# Fitting a minibinder to an S1 RNA-binding domain

A phenylalanine sits on a strand in the middle of this site, with a second phenylalanine and two leucines nearby and charged loops around the edge. The target is an S1 RNA-binding domain-containing transcription accessory protein from Lactobacillales.

The target sequence: MNIGFETLKDIINALIQPGRDMRDSMSGPLLRKDVLSMEDLQAGMEIKGTVRNVLDFGAFVDIGVKQDGLVHISKLSPKFVKKPNDIVSVGEIVTVWIEQVDLQKGRISLTMIDPGESK

The starting binder, 81 residues long: PITEDDIIDLAWLLQNAASHGDFSEKTVREVEALISRYTDNGYPELKKFLGSDPEEYFRSMAKNVTAVLNSIYKEFKKLNQ

Co-folded model of the target and the binder:
């Protein structure tokens, strides 16, 4: 019985990602729907996303594509933000707008400041 | 010299590994190269993220992505003063 390199890599990845969520009762087929691609994103689009990580310089938000987007700390609120965790928390659903998409790097810049309000 | 864009690039690499399982050899080497550059440019505390097994330490960094990125960003700000 041979465990190929690809199979071993998958087992190791599963062990490193303890990421099953005990509250993820709706996982599976329902979560595969509405996957946007990077090429579908345009600056100014309004999207609901889930905050996945909160850092000292911003927050990563899962907007339904293969890459999380980054909301820089300067884009969390039009007012000065001292700590991003004062504005957002992991697991929170937030409204964001696409600021820039870099298809070469596969990077997505987001803002939580409504572009219709900021001039 | 290390830029804020370099930190942000590292942030995407680690965040994608943590969120989406991207542990490709290319990604591991990119992270290793960035960390080595930081270490060589006066960030000696970052040496703990460079090991004899780059894949192992990258996976460890992805497990602790928040702490790693905040620590690197803090060191970057110290040099940018």
């Amino acid at each position: 019985m041979n465990i190929g390199f690809e199979t071993l890599k998958d087992i190791i990845n599963a062990l490193i990602q303890p990421g099953r969520d005990m509250r993820d009762s709706m996982s599976g087929p329902l979560l595969r729907k509405d996957v946007l691609s990077m090429e579908d994103l345009q600056a100014g689009m309004e999207i609901k996303g889930t905050v996945r990580n909160v850092l000292d310089f911003g927050a990563f938000v899962d907007i339904g594509v293969k890459q999380d987007g980054l909301v820089h700390i300067s884009k969390l609120s039009p007012k000065f933000v001292k700590k991003p965790n004062d504005i957002v928390s992991v697991g929170e659903i937030v409204t964001v707008w696409i600021e820039q998409v870099d298809l070469q790097k596969g990077r997505i810049s987001l803002t939580m400041i409504d572009p219709g309000e900021s001039k | 010299p290390i830029t804020e864009d370099d930190i942000i690039d590292l942030a995407w690499l680690l965040q994608n590994a943590a969120s989406h399982g991207d542990f490709s050899e290319k990604t591991v080497r990119e992270v290793e190269a960035l960390i080595s550059r930081y270490t060589d440019n006066g960030y000696p505390e970052l040496k703990k993220f460079l090991g004899s097994d780059p894949e192992e330490y990258f996976r460890s960094m992805a497990k602790n992505v928040t702490a790693v990125l905040n620590s690197i960003y803090k060191e970057f700000k110290k040099l940018n003063q």

The binder lays helices 1 and 4 across that central residue, target Phe60, and its surroundings. Every structure and outcome here is computed at the binding interface, not measured. Each candidate changes the running best, initially the starting binder, and is compared with it.

## 1. True or false: Leu13→Ile/Gln15→Arg/Phe23→Leu would cost some binding?

True: predicted binding falls, and the complex cannot be modelled reliably. Binder Gln15 lies against target Phe60 and hydrogen-bonds to target Asn53 and Asp68, an arrangement that a longer arginine may not reproduce. The other two positions have no consistent target contact but could still contribute.

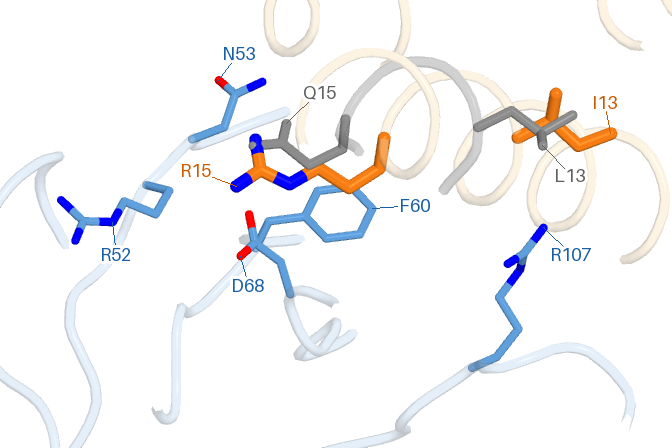
Gln15→Arg and Leu13→Ile near target Asn53, Phe60 and Asp68, with old side chains gray, new ones orange and target residues blue. These views use one predicted model apiece and draw its polar contacts as dashes; some don't hold up in repeat predictions, and the text doesn't count them.

## 2. Does Glu4→Gln/Leu13→Met/His20→Asn improve binding?

No, predicted binding worsens, and the binder's placement is uncertain. On helix 1, Glu4 hydrogen-bonds to target His72, while His20 rests against target Lys66 and Gln67 and bonds to Asp68. Losing the charge or the ring could matter, as could Met13.

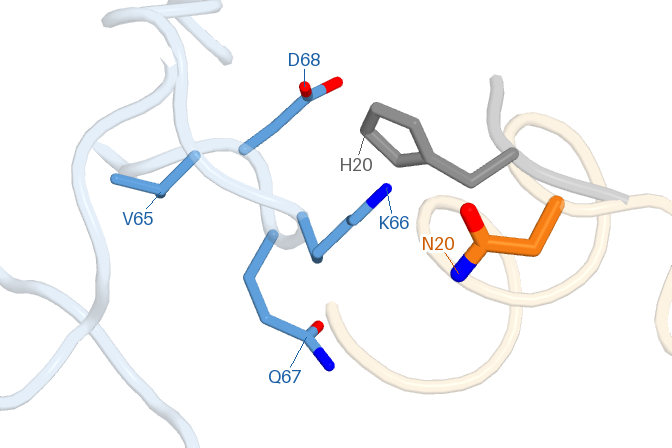
His20→Asn beside target Lys66, Gln67 and Asp68.

## 3. What happens to binding with Glu4→Asp/Tyr73→Ile?

It likely goes down, with no dependable model of the complex. Aspartate may be too short to reach target His72, and isoleucine lacks the flat ring that helix 4 lays against target Asp56 and Phe57.

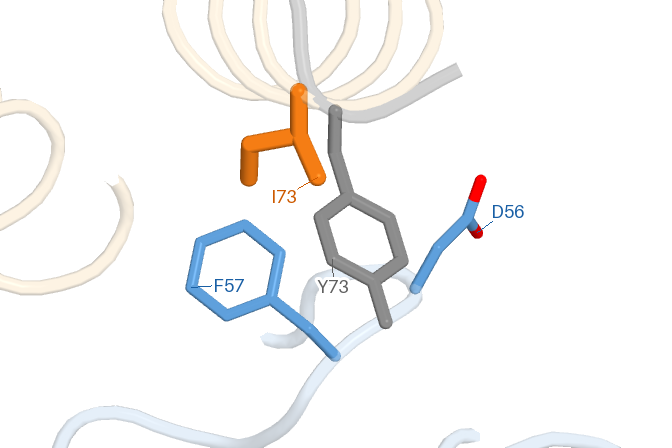
Tyr73→Ile beside target Asp56 and Phe57.

## 4. Should Asn64→Gln be considered a gain for binding?

No, it is a predicted loss, and the docking becomes uncertain. Asn64, on helix 4, has no lasting hold on the target, so the contacts do not explain this result.

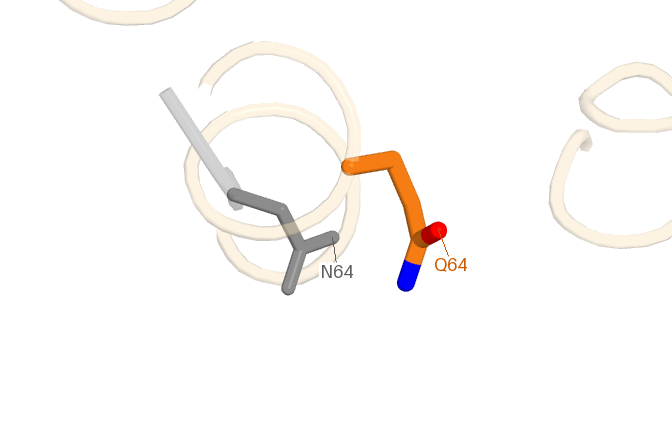
Asn64→Gln, with no target residue close enough to draw.

## 5. True or false: Ala11→Arg/Phe23→Tyr would weaken binding?

True: predicted binding drops sharply, leaving no trustworthy pose. Binder Ala11 tucks against target Phe57 and Phe60, where a long, charged side chain probably has little room. The loop change at 23 may also play a part.

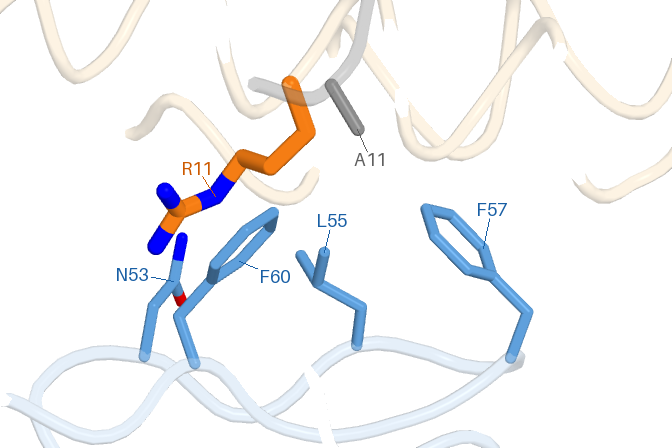
Ala11→Arg beside target Leu55, Phe57 and Phe60.

## 6. Does Ala17→Tyr/Asn70→Arg strengthen binding?

No, it is predicted to weaken, and the binder's position is unresolved. Binder Asn70 sits against target Leu55 and Asp56 and hydrogen-bonds to the latter's backbone, while Ala17 makes no regular contact. Both replacements add bulk, and either could be responsible.

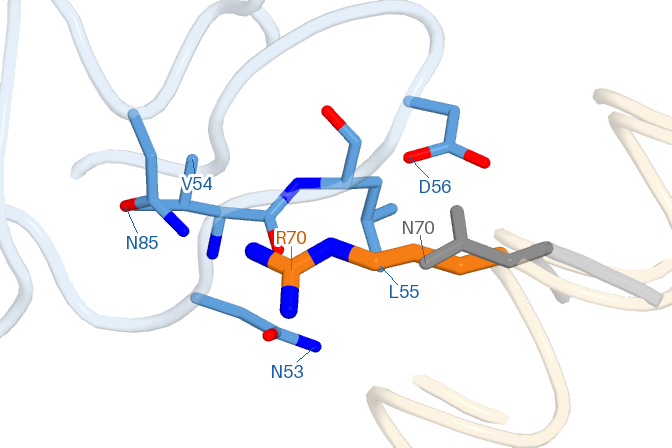
Asn70→Arg near target Leu55 and Asp56.

## 7. What happens to binding with Trp12→Phe?

It likely goes up, and this candidate becomes the running best. Binder Trp12 lies among target Phe60, Leu70, Arg107 and Ile108. Phenylalanine keeps those neighbours, adds target Gln67 and Gly69, and hydrogen-bonds to Gln67 through its own backbone.

The pose shifts, and binder Asp5 gains a salt bridge to target Arg107. The smaller ring plausibly lets helix 1 settle more snugly while still filling this largely hydrophobic pocket.

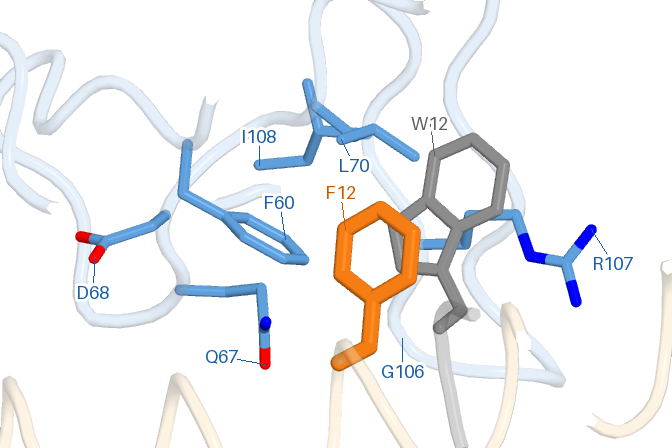
Trp12→Phe among target Phe60, Gln67, Leu70, Arg107 and Ile108.

## 8. Is Leu50→Met/Asn70→Met a gain for binding?

No, predicted binding is about the same, so it is not kept. Binder Met70 touches target Leu55 and Asp56 but gives up the backbone hydrogen bond; Met50 stays out of the interface. As the pose shifts, binder Thr66 loses target Leu55, while binder Tyr43 and Glu75 meet target Phe5 and Gly4, respectively. These trades may cancel.

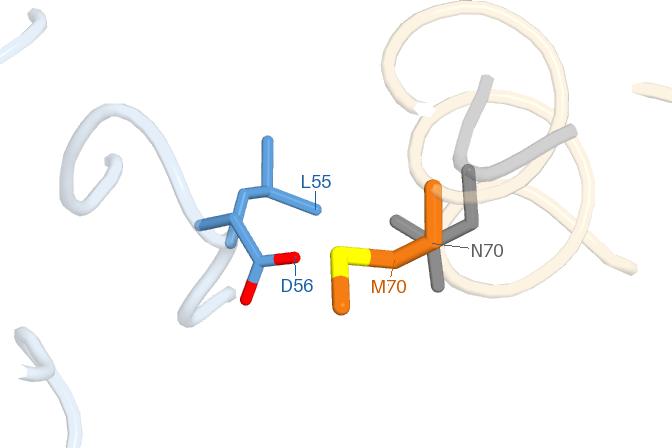
Asn70→Met beside target Leu55 and Asp56.

## 9. True or false: Phe12→Met/Phe23→Leu would cost some binding?

True, and the predicted loss is large. In a shifted pose, binder Met12 keeps target Phe60 and Arg107 but loses Gln67, Gly69, Leu70 and Ile108, despite new hydrogen bonds elsewhere. A flexible chain probably fills the pocket less well than a ring. Binder position 23 also trades target Leu15 for Ile12, so the blame may be shared.

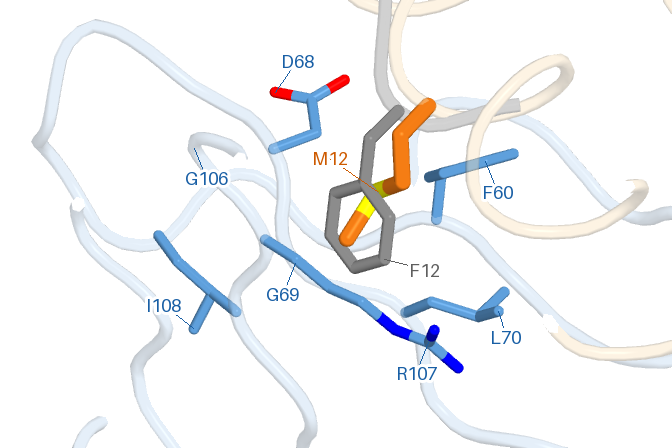
Phe12→Met among target Phe60, Leu70, Arg107 and Ile108.

## 10. Does Phe12→Asn/Asn16→His improve binding?

No, predicted binding is worse. Small, polar Asn12 retains only target Phe60. The pose moves, and binder His16 hydrogen-bonds to target Gln67 and the Lys66 backbone, but those bonds apparently cannot make up for an underfilled pocket.

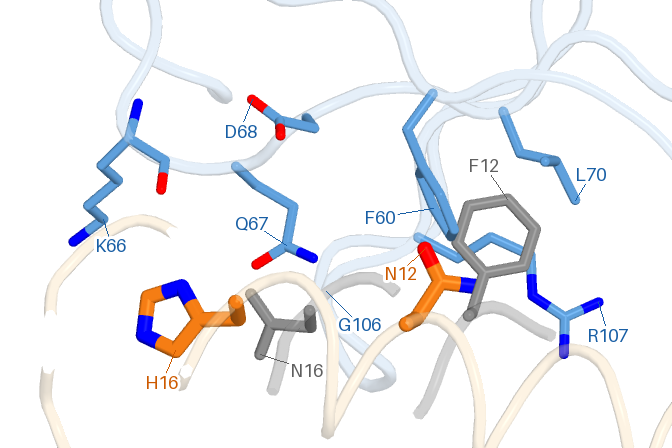
Phe12→Asn and Asn16→His near target Phe60, Lys66 and Gln67.

## 11. What happens to binding with His20→Tyr/Leu79→Arg?

It likely rises, and both changes join the running best. With a shift in pose, binder Tyr20 preserves histidine's contacts, lies against target Asp68 as well as bonding to it, and adds a hydrogen bond to the target Val65 backbone. A longer ring tipped with a hydroxyl seems suited to this polar loop. Arg79 has no stable target contact, though neither change is tested alone.

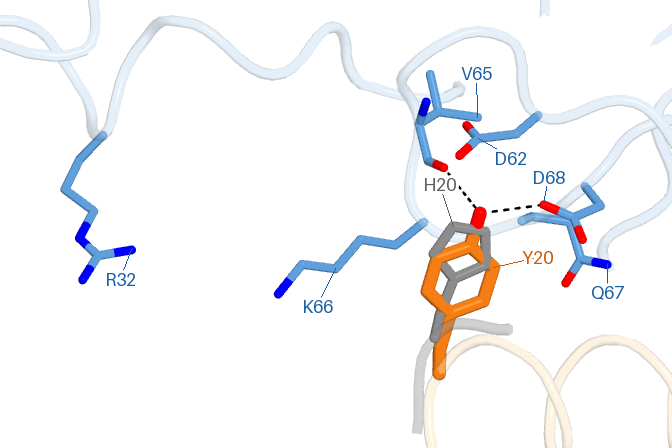
His20→Tyr beside target Asp62, Val65, Lys66, Gln67 and Asp68.

## 12. Should Ile8→Val/Ala11→Val/Phe12→Tyr count as a gain?

No, predicted binding falls steeply, and no reliable complex emerges. All three sit on the contact face of helix 1. Val8 offers less surface to target Leu70 and Arg107, Val11 may crowd target Phe57 and Phe60, and Tyr12 brings a hydroxyl to a mostly nonpolar pocket. Their effects cannot be separated.

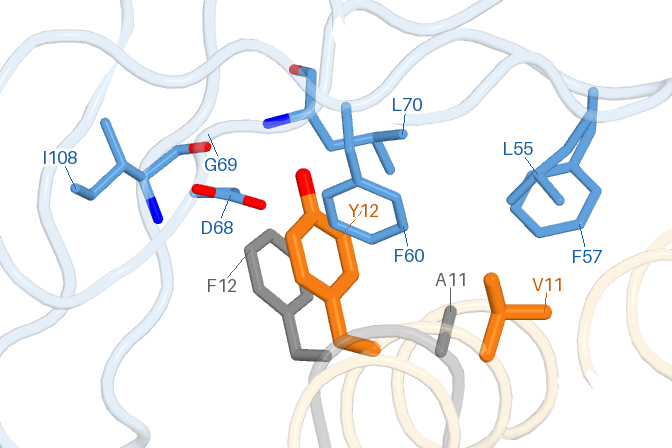
Phe12→Tyr and Ala11→Val near target Phe57, Phe60 and Leu70.

## 13. True or false: Asn16→Arg/Val65→Arg/Ala67→Lys would weaken binding?

False: predicted binding improves, and all three changes are carried forward. Binder Arg16 adds a hydrogen bond to target Gln67, which Asn16 only touches in the preceding design, and binder Phe12 regains contact with target Gln67 and Ile108. On helix 4, Arg65 merely grazes target Arg52 and Asn53, and Lys67 has no consistent partner. Arg16's reach is a plausible explanation, but the credit belongs to the set.

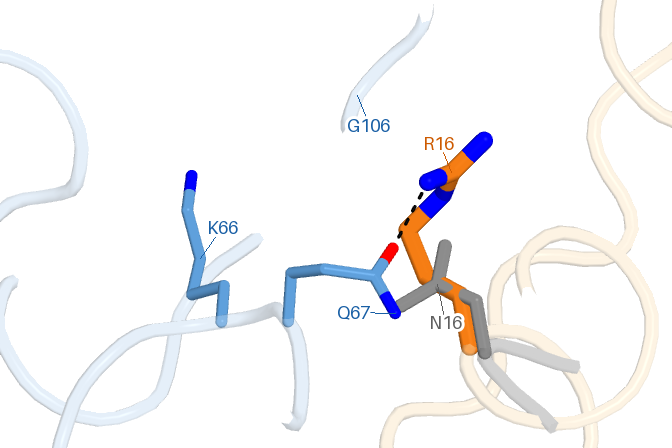
Asn16→Arg near target Lys66, Gln67 and Gly106.

## 14. Does Ser60→Arg improve binding?

No, it is predicted to be roughly neutral and is left behind. The arginine on helix 4 only brushes target Leu15, probably too lightly to matter.

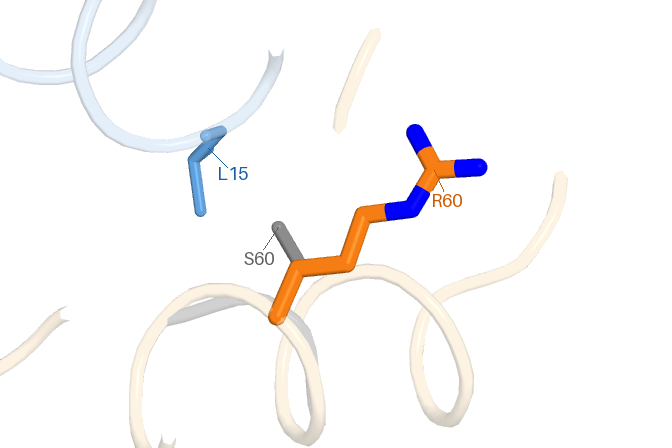
Ser60→Arg near target Leu15.

## 15. What happens to binding with Asp5→Gln/Asp9→Asn/Phe12→Leu?

It likely declines. Both binder aspartates form salt bridges with target Lys105 and Arg107; of their neutral replacements, Gln5 keeps a hydrogen bond to Arg107 and Asn9 loses contact. Leu12 holds only target Phe60 and Arg107. Binder Ser71 picks up target Asp10, but the lost charges and ring together seem to outweigh that.

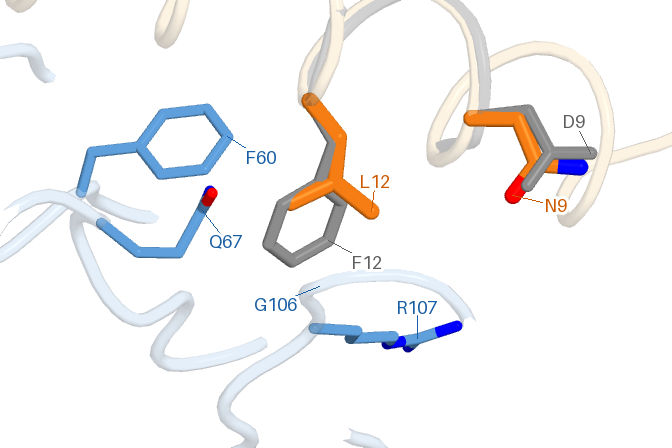
Phe12→Leu and Asp9→Asn near target Phe60, Gln67 and Arg107.

## 16. Is Ile8→Tyr/Leu69→Tyr/Tyr73→Leu a gain for binding?

No, the predicted loss is severe, and the binding pose is in doubt. Tyrosines may crowd the spaces where binder Ile8 meets target Leu70 and Arg107, and binder Leu69 meets target Leu55 and Phe57. Leu73 also removes a ring from beside target Phe57.

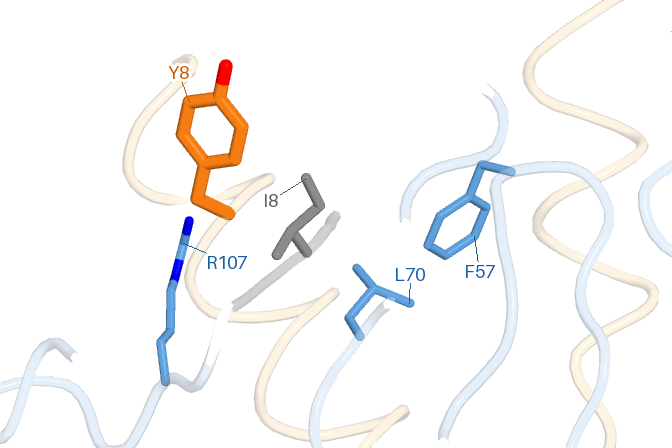
Ile8→Tyr near target Phe57, Leu70 and Arg107.

## What this target wants

Candidate 13 is the best overall, carrying Trp12→Phe/Asn16→Arg/His20→Tyr/Val65→Arg/Ala67→Lys/Leu79→Arg. Its interface is modelled with confidence, and its predicted binding is far better than the starting binder's.

The final sequence: PITEDDIIDLAFLLQRAASYGDFSEKTVREVEALISRYTDNGYPELKKFLGSDPEEYFRSMAKNRTKVLNSIYKEFKKRNQ

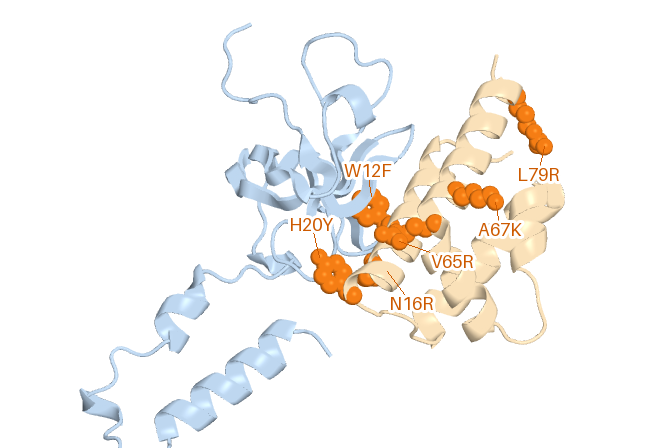
The final complex, with the target pale blue, the binder pale orange and side chains that differ from the start as orange spheres.

The predictions favor a closely fitted hydrophobic centre on helix 1: phenylalanine at 12 for the pocket by target Phe60 and Leu70, a small alanine at 11 and isoleucine at 8. On helix 4, they favor keeping Leu69 and Tyr73 against target Phe57, with Thr66 bonding to target Asn53. Binder position 70 appears to accept asparagine or methionine.

Around that centre, the favored binder residues are polar. Asp5 and Asp9 pair with target Lys105 and Arg107, Glu4 reaches target His72, and Gln15 and Ser19 bond to target Asp68. Arg16 engages target Gln67, while Tyr20 bonds to target Asp62, Asp68 and the Val65 backbone.

The predictions discourage adding bulk at binder positions 8, 11 or 69, removing the ring at 12 or 73, putting a hydroxyl on the ring at 12, and neutralizing the acids. These warnings come from combined changes, so they are less certain than the preference for phenylalanine over tryptophan at 12, which is tested on its own.